Interviewer: An aspartate on a loop marks this site on a HicA family toxin from an Actinomycetes type II toxin-antitoxin system. The binder is an antibody Fv, numbered sequentially along each chain.

The target sequence is: MDKDTRKVLQELERQGFAVRISKGGHPMVYKDGVRITTFSGSASDRRSFRNALAPLKRAGFQWPPTR

The starting Fv is: VH: EVQLVQSGAEVKKPGASVKVSCKASGYTFTSFAIHWVRQAPGQGLEWIGGILPPVDTTFYRRKFQGRVTMTADTSTSTVYMELSSLRSEDTAVYYCARRAKYGYAFAYWGQGTLVTVSS VL: DVQVTQSPSSLSASVGDRVTITCRSSESLVTISGNNALSWYLHKPGKAPQLLIYEASNRASGVPDRFSGSGSGTDFTLTISSLQPEDFATYYCQQTFFGTRTFGQGTKVEIK

This is the structural model for those sequences.
Amino acid sequence: MDKDTRKVLQELERQGFAVRISKGGHPMVYKDGVRITTFSGSASDRRSFRNALAPLKRAGFQWPPTR
Amino acid sequence: EVQLVQSGAEVKKPGASVKVSCKASGYTFTSFAIHWVRQAPGQGLEWIGGILPPVDTTFYRRKFQGRVTMTADTSTSTVYMELSSLRSEDTAVYYCARRAKYGYAFAYWGQGTLVTVSS
Amino acid sequence: DVQVTQSPSSLSASVGDRVTITCRSSESLVTISGNNALSWYLHKPGKAPQLLIYEASNRASGVPDRFSGSGSGTDFTLTISSLQPEDFATYYCQQTFFGTRTFGQGTKVEIK
Repeated sequence: MDKDTRKVLQELERQGFAVRISKGGHPMVYKDGVRITTFSGSASDRRSFRNALAPLKRAGFQWPPTR
Repeated sequence: EVQLVQSGAEVKKPGASVKVSCKASGYTFTSFAIHWVRQAPGQGLEWIGGILPPVDTTFYRRKFQGRVTMTADTSTSTVYMELSSLRSEDTAVYYCARRAKYGYAFAYWGQGTLVTVSS
Repeated sequence: DVQVTQSPSSLSASVGDRVTITCRSSESLVTISGNNALSWYLHKPGKAPQLLIYEASNRASGVPDRFSGSGSGTDFTLTISSLQPEDFATYYCQQTFFGTRTFGQGTKVEIK
């Protein structure tokens, strides 16, 4: 997992989201028991993060994080 | 302070429905899901499901799918859980719960609501 | 689904005893942040469950230091170093990793 992707996933966890990496290497993101999104491809895939960002923001994810 | 206050005890006949309320205060209601957990006499804790209020997204344990409905009223900061087609094994104390601000554990619990299903 | 299994189902103990309860998960509960998504609760009849330990090893606010949690991955332990009269209760572990919430079947700690 590349450093930038790991930082985003850790920030998701800090903001109350749960993250699981599937057997295929896909990050699955939950908030309070609700599946919000699944990254396409591996966890290092920047396109996967970009595609997941809209539903994450709708669920309250702040990115970049506020100070 | 975070508080979850539930409606009072219910006695129901088999086949009826029950609707239990959970009024939340002390936090931004739309920022956290409310979960429901029950305990039947002599049994362990059993997670039923939960609701995330602003998106009206519900998630139910498969065992309860088709019999449970959860709704939220943002104007009163209240969640409702309705369980239909009641059976004697649904006799239990029902709790609402919310996670801690950080992490995933249930730090806040309602006082519990006894639902008795009598023959 | 992730399952968690507690051992033992019940035990008898005396005040002052050291009590150990185990919880085993069917899948690893290690999060991206390196924490373990496992909690321990105490439950007495007529009362709401009380959170004791979160993220495997952190005591919740107001929980006495005789309660400690340990373990990582799939194997977790709750320890009560010196059992007190108020500790006779049922204890539950819970996984919170996969969006569902799974409780163990419980461990009843009874007075000998």

What kind of evidence do we have?

Designer: Every structure and binding outcome here is computed, and nothing is measured. In the starting model, the heavy chain meets that aspartate, target Asp32, while the light chain reaches target Arg20 on a strand and Glu13 on a helix.

Interviewer: Take heavy-chain Pro54Leu + heavy-chain Tyr104Gln + light-chain Phe98Asp. The proline has no lasting contact, the tyrosine hydrogen-bonds to the target's Phe17 backbone and touches Ala18, and the phenylalanine lies against target Arg20. Can you summarise the binding consequence?

Designer: Greatly enhanced binding is predicted, so this mutant becomes the parent for further substitutions. The leucine reaches target Ala59, the glutamine bonds to the Gly16 backbone, and the aspartate forms a salt bridge with Arg20. Light-chain Arg101 also pairs with target Asp32. Better charge matching and added hydrophobic contact plausibly help, but no single substitution can take the credit.

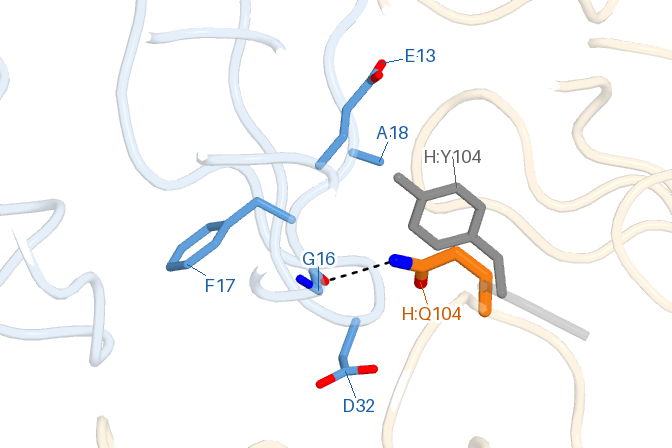
Heavy-chain Tyr104Gln, with the old side chain gray, the new one orange, and target Glu13, Gly16, Phe17, Ala18 and Asp32 blue. Here and below, any dashes link polar atoms that lie close in one sampled model; the discussion ignores those that don't recur across predictions.

Interviewer: Consider heavy-chain His35Tyr + light-chain Glu27Gln + light-chain Phe97Trp. The histidine touches target Asp32, while the glutamate pairs with target Arg20 and the phenylalanine rests against it. Would this hurt the grip?

Designer: Yes, it is predicted to weaken binding, and the parent stays. The tyrosine hydrogen-bonds to target Asp32 and the tryptophan still meets Arg20, but the neutral glutamine loses the salt bridge. That loss may contribute, though the larger rings could too.

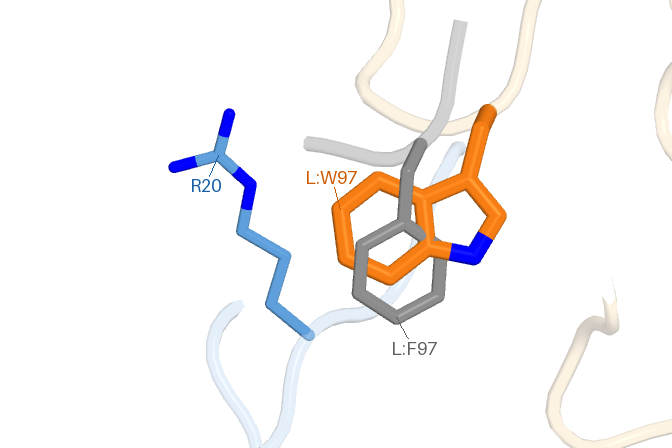
Light-chain Phe97Trp beside target Arg20.

Interviewer: What is the expected outcome of heavy-chain Tyr102Pro, in CDR-H3, where the tyrosine only grazes target Arg14?

Designer: Probably unchanged binding, so it isn't adopted. The proline makes no lasting contact, which suggests the tyrosine ring contributes little.

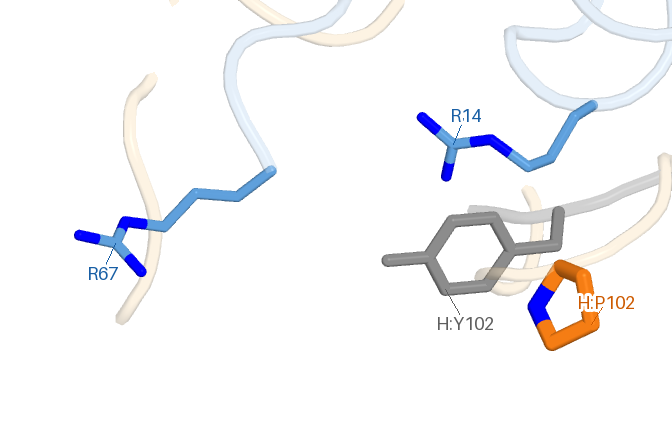
Heavy-chain Tyr102Pro with target Arg14 and Arg67.

Interviewer: Sum up heavy-chain Leu52Gln + light-chain Glu27Gln + light-chain Asp98Glu. The leucine rests on target Lys31, and both acids pair with target Arg20.

Designer: Reduced binding is predicted, so we keep the parent. Heavy-chain Gln52 merely brushes target Asp32. Light-chain Glu98 touches target Arg20 and hydrogen-bonds to it through the backbone, but both salt bridges disappear, along with some contacts to target Glu13. Lost charge pairing is a likely factor, though it isn't isolated.

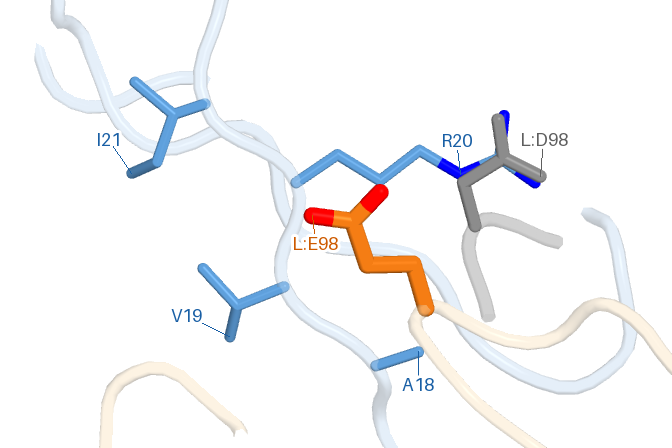
Light-chain Asp98Glu with target Ala18, Val19, Arg20 and Ile21.

Interviewer: Would light-chain Thr31Ser loosen the hold? This CDR-L1 threonine hardly reaches target Glu13.

Designer: No, predicted binding holds steady, and the threonine stays. The serine gains a hydrogen bond to target Glu13, but that may only replace a bond to water.

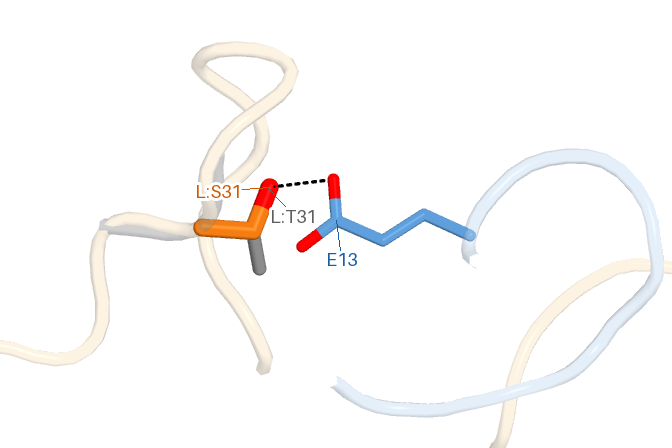
Light-chain Thr31Ser beside target Glu13.

Interviewer: What do you expect from heavy-chain Phe59Lys? The CDR-H2 ring lies across target Asp32, Gly33 and Val34.

Designer: Binding is expected to be about the same, so the parent stands. The lysine touches only target Gly33, suggesting that the ring's wider coverage is dispensable.

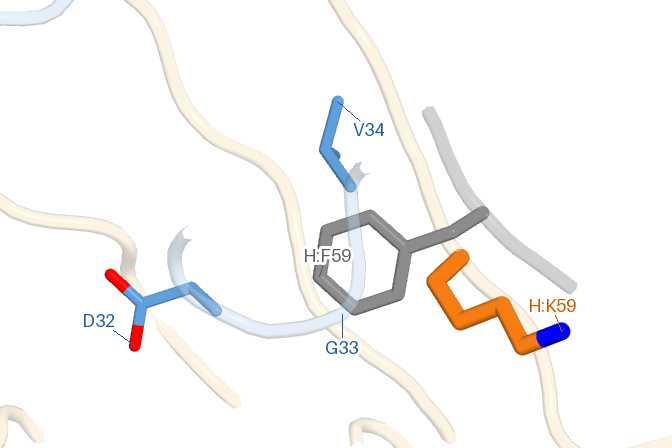
Heavy-chain Phe59Lys with target Asp32, Gly33 and Val34.

Interviewer: What is the consequence of light-chain Gly99Pro, in CDR-L3? The glycine just skims target Tyr30, Asp32 and Gly33.

Designer: Enhanced binding in the model, making this the new parent. The proline settles against target Tyr30 and Gly33. Its ring probably fills space that glycine leaves empty, and it may also stiffen the loop.

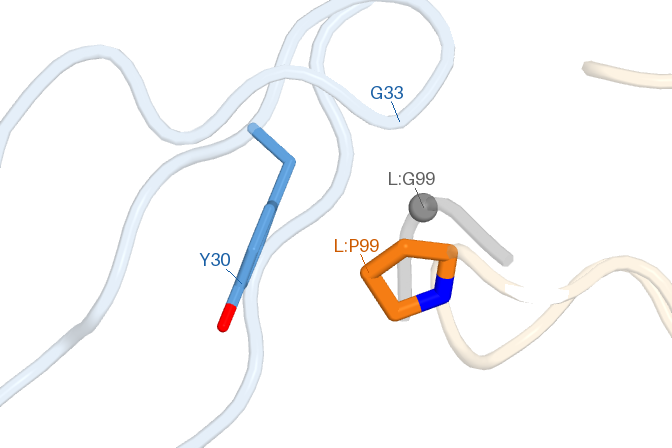
Light-chain Gly99Pro with target Tyr30 and Gly33.

Interviewer: Would heavy-chain Arg99Val hurt the grip? This CDR-H3 arginine touches target Gly16 and pairs with Asp32, but sits near the like charge of target Lys31.

Designer: Yes, predicted binding weakens, so the arginine stays. The valine scarcely reaches target Asp32, and heavy-chain His35 loses its hold on that residue too. The salt bridge appears to be worth more than relief from any repulsion.

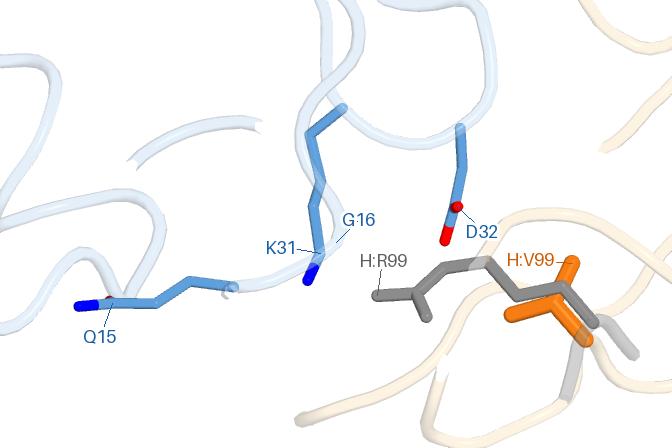
Heavy-chain Arg99Val with target Gln15, Gly16, Lys31 and Asp32.

Interviewer: Take heavy-chain Leu54Thr + light-chain Ser33His + light-chain Arg101Asn. The leucine touches target Ala59, the serine bonds to Glu13 through backbone and side chain, and the arginine pairs with Asp32. What is the expected outcome?

Designer: Greatly diminished binding is expected, and the parent remains. The histidine and asparagine make no stable contacts, the threonine only grazes target Arg58 and Ala59, and the Fv shifts on the target. Loosening three separate attachments together probably explains the drop, but their shares are unknown.

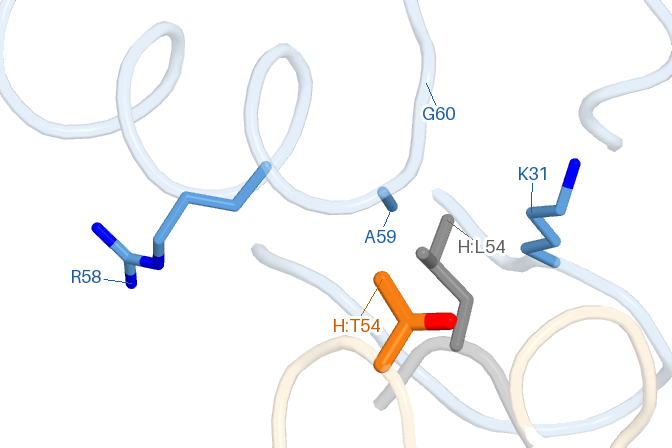
Heavy-chain Leu54Thr with target Lys31, Arg58, Ala59 and Gly60.

Interviewer: Summarise heavy-chain Leu52Ile, where the CDR-H2 leucine lies against target Lys31 and Val34.

Designer: Reduced binding is predicted, so leucine is retained. The isoleucine keeps both neighbours and adds target Asp32, so the contacts don't explain the result. Branching closer to the backbone may fit less comfortably.

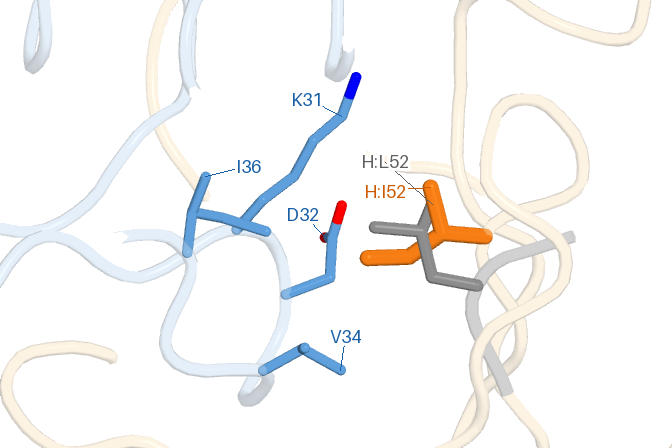
Heavy-chain Leu52Ile with target Lys31, Asp32, Val34 and Ile36.

Interviewer: Would light-chain Ile32Val cost any grip? The CDR-L1 isoleucine nestles among target Leu9, Glu13, Val19 and Ile21, with its backbone bonded to Glu13.

Designer: Yes, modelled binding is weaker, and the parent stays. The valine keeps the backbone bond but no longer reaches target Ile21. One carbon shorter, it probably underfills this hydrophobic patch between helix and strand.

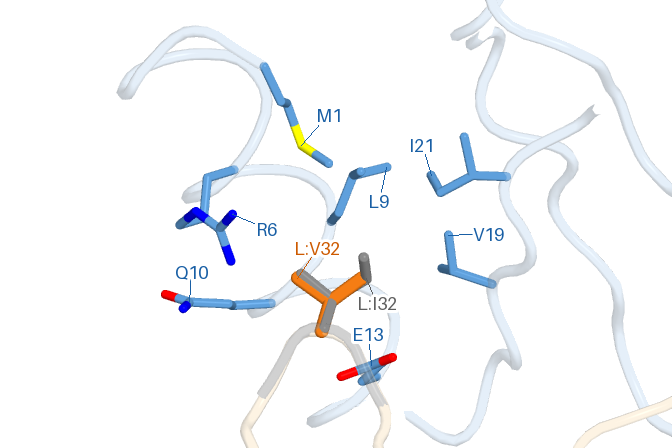
Light-chain Ile32Val with target Leu9, Glu13, Val19 and Ile21.

Interviewer: What should we expect from heavy-chain Arg99Tyr, replacing the arginine that touches target Gly16 and pairs with Asp32?

Designer: Probably diminished binding, by the prediction, so it is set aside. The tyrosine leans on target Asp32 without a salt bridge, and heavy-chain His35 switches from that residue's side chain to its backbone. Together with the valine result, this suggests that bulk cannot replace the positive charge.

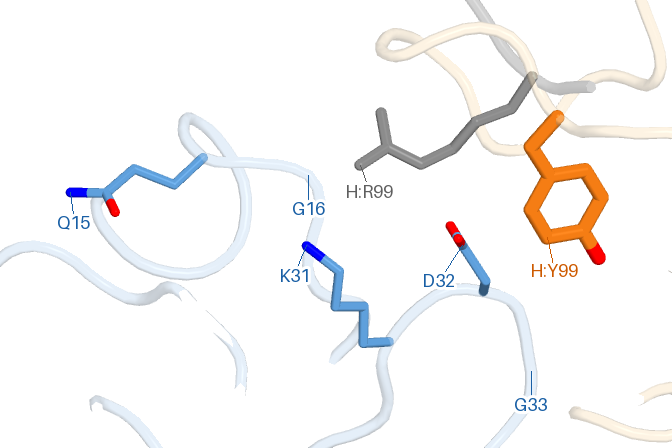
Heavy-chain Arg99Tyr with target Gly16, Lys31, Asp32 and Gly33.

Interviewer: Give me the consequence of light-chain Ile32Met, at the isoleucine among target Leu9, Glu13, Val19 and Ile21.

Designer: Sharply reduced binding is predicted, so isoleucine stays. The methionine reaches target Met1 and keeps the backbone bond to Glu13, but no longer presses against that glutamate. Heavy-chain His35 also loses its hydrogen bond to target Asp32. Since valine falls short too, the patch seems to favor isoleucine's particular shape.

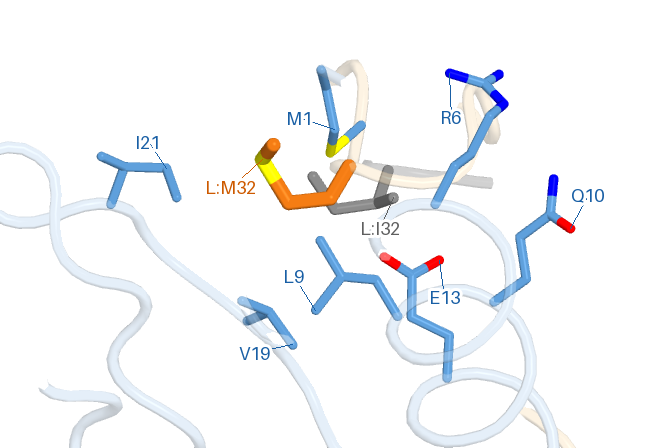
Light-chain Ile32Met with target Met1, Leu9, Glu13, Val19 and Ile21.

Interviewer: Would heavy-chain Phe59Tyr hurt binding? In this parent the ring touches target Gly33.

Designer: Yes, the prediction is weaker, and we keep phenylalanine. The tyrosine makes the same contact, leaving the loss unexplained. Polarity alone is an unlikely cause, since lysine is tolerated here in an earlier parent.

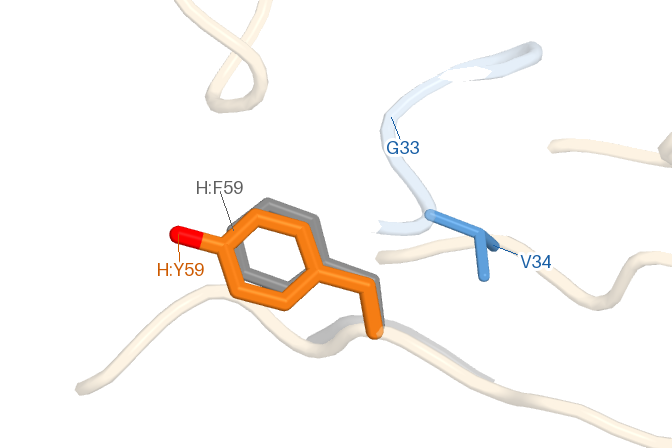
Heavy-chain Phe59Tyr with target Gly33 and Val34.

Interviewer: What is the expected outcome of heavy-chain Ala33Gly, where the CDR-H1 alanine rests against target Asp32?

Designer: Improved binding is expected, and this becomes the parent. The glycine's backbone hydrogen-bonds to target Asp32, although light-chain Arg101 loses its salt bridge there. Removing the methyl may ease the aspartate's approach, but alanine makes that backbone bond in some models too, so the explanation is tentative.

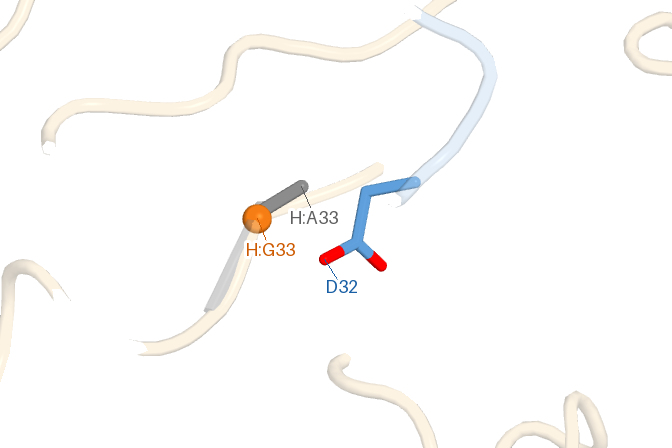
Heavy-chain Ala33Gly beside target Asp32.

Interviewer: Summarise heavy-chain Val55Tyr + light-chain Thr31Ile + light-chain Pro99Ser. The valine touches target Ala59, the threonine brushes Glu13, and the proline sits against Tyr30 and Gly33.

Designer: Reduced binding is predicted, so the parent holds. The tyrosine adds target Ile36 and the isoleucine leans on Glu13, while the serine bonds to the target's Gly33 backbone but gives up Tyr30. Light-chain Asp98 also loses its salt bridge to target Arg20. Those losses may outweigh the gains, though no one substitution can be blamed.

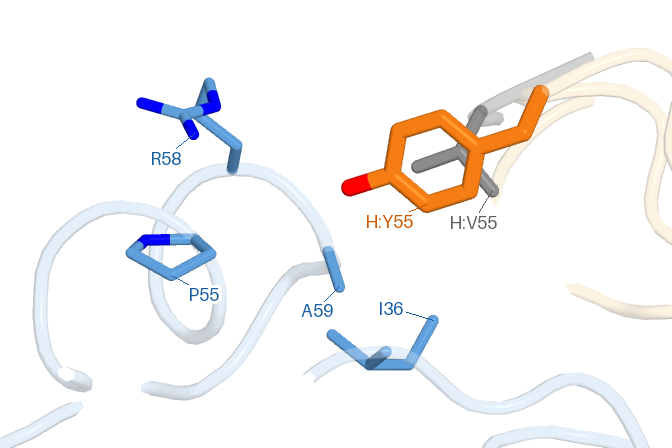
Heavy-chain Val55Tyr with target Ile36, Pro55, Arg58 and Ala59.

Interviewer: Which design comes out best overall?

Designer: The current parent, whose sequence is: VH: EVQLVQSGAEVKKPGASVKVSCKASGYTFTSFGIHWVRQAPGQGLEWIGGILPLVDTTFYRRKFQGRVTMTADTSTSTVYMELSSLRSEDTAVYYCARRAKYGQAFAYWGQGTLVTVSS VL: DVQVTQSPSSLSASVGDRVTITCRSSESLVTISGNNALSWYLHKPGKAPQLLIYEASNRASGVPDRFSGSGSGTDFTLTISSLQPEDFATYYCQQTFDPTRTFGQGTKVEIK

It carries heavy-chain Ala33Gly + Pro54Leu + Tyr104Gln and light-chain Phe98Asp + Gly99Pro. It is predicted to bind far better than the starting Fv, with a confidently modelled interface.

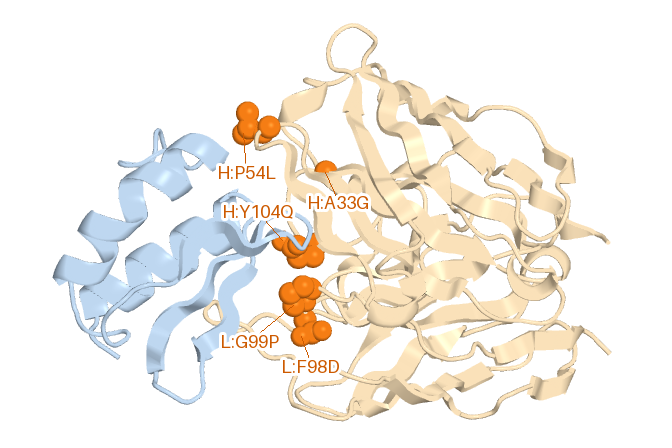
The whole final complex, with the target pale blue, the binder pale orange, and side chains that differ from the start as orange spheres.

Interviewer: So what does this target want from a binder?

Designer: The predictions favor matched charges and closely fitted shapes. Around target Asp32, they favor a positive heavy-chain Arg99, with His35 hydrogen-bonding and a tiny Gly33 offering its backbone from the same chain. At target Arg20, the best design places two acids, light-chain Glu27 and Asp98. It also sets light-chain Ser33 against target Glu13, heavy-chain Leu54 against target Ala59, and heavy-chain Gln104 against the target's Gly16 backbone. The evidence for those five residues and the histidine comes only from combined substitutions.

For shape, the models favor light-chain Ile32 in the hydrophobic patch, light-chain Pro99 against target Tyr30, and heavy-chain Leu52 beside target Lys31. They argue against removing the heavy-chain arginine's charge, giving up the salt bridges to target Arg20, or assuming that a similar side chain is safe: conservative substitutions at light-chain Ile32, heavy-chain Leu52 and heavy-chain Phe59 all lower predicted binding.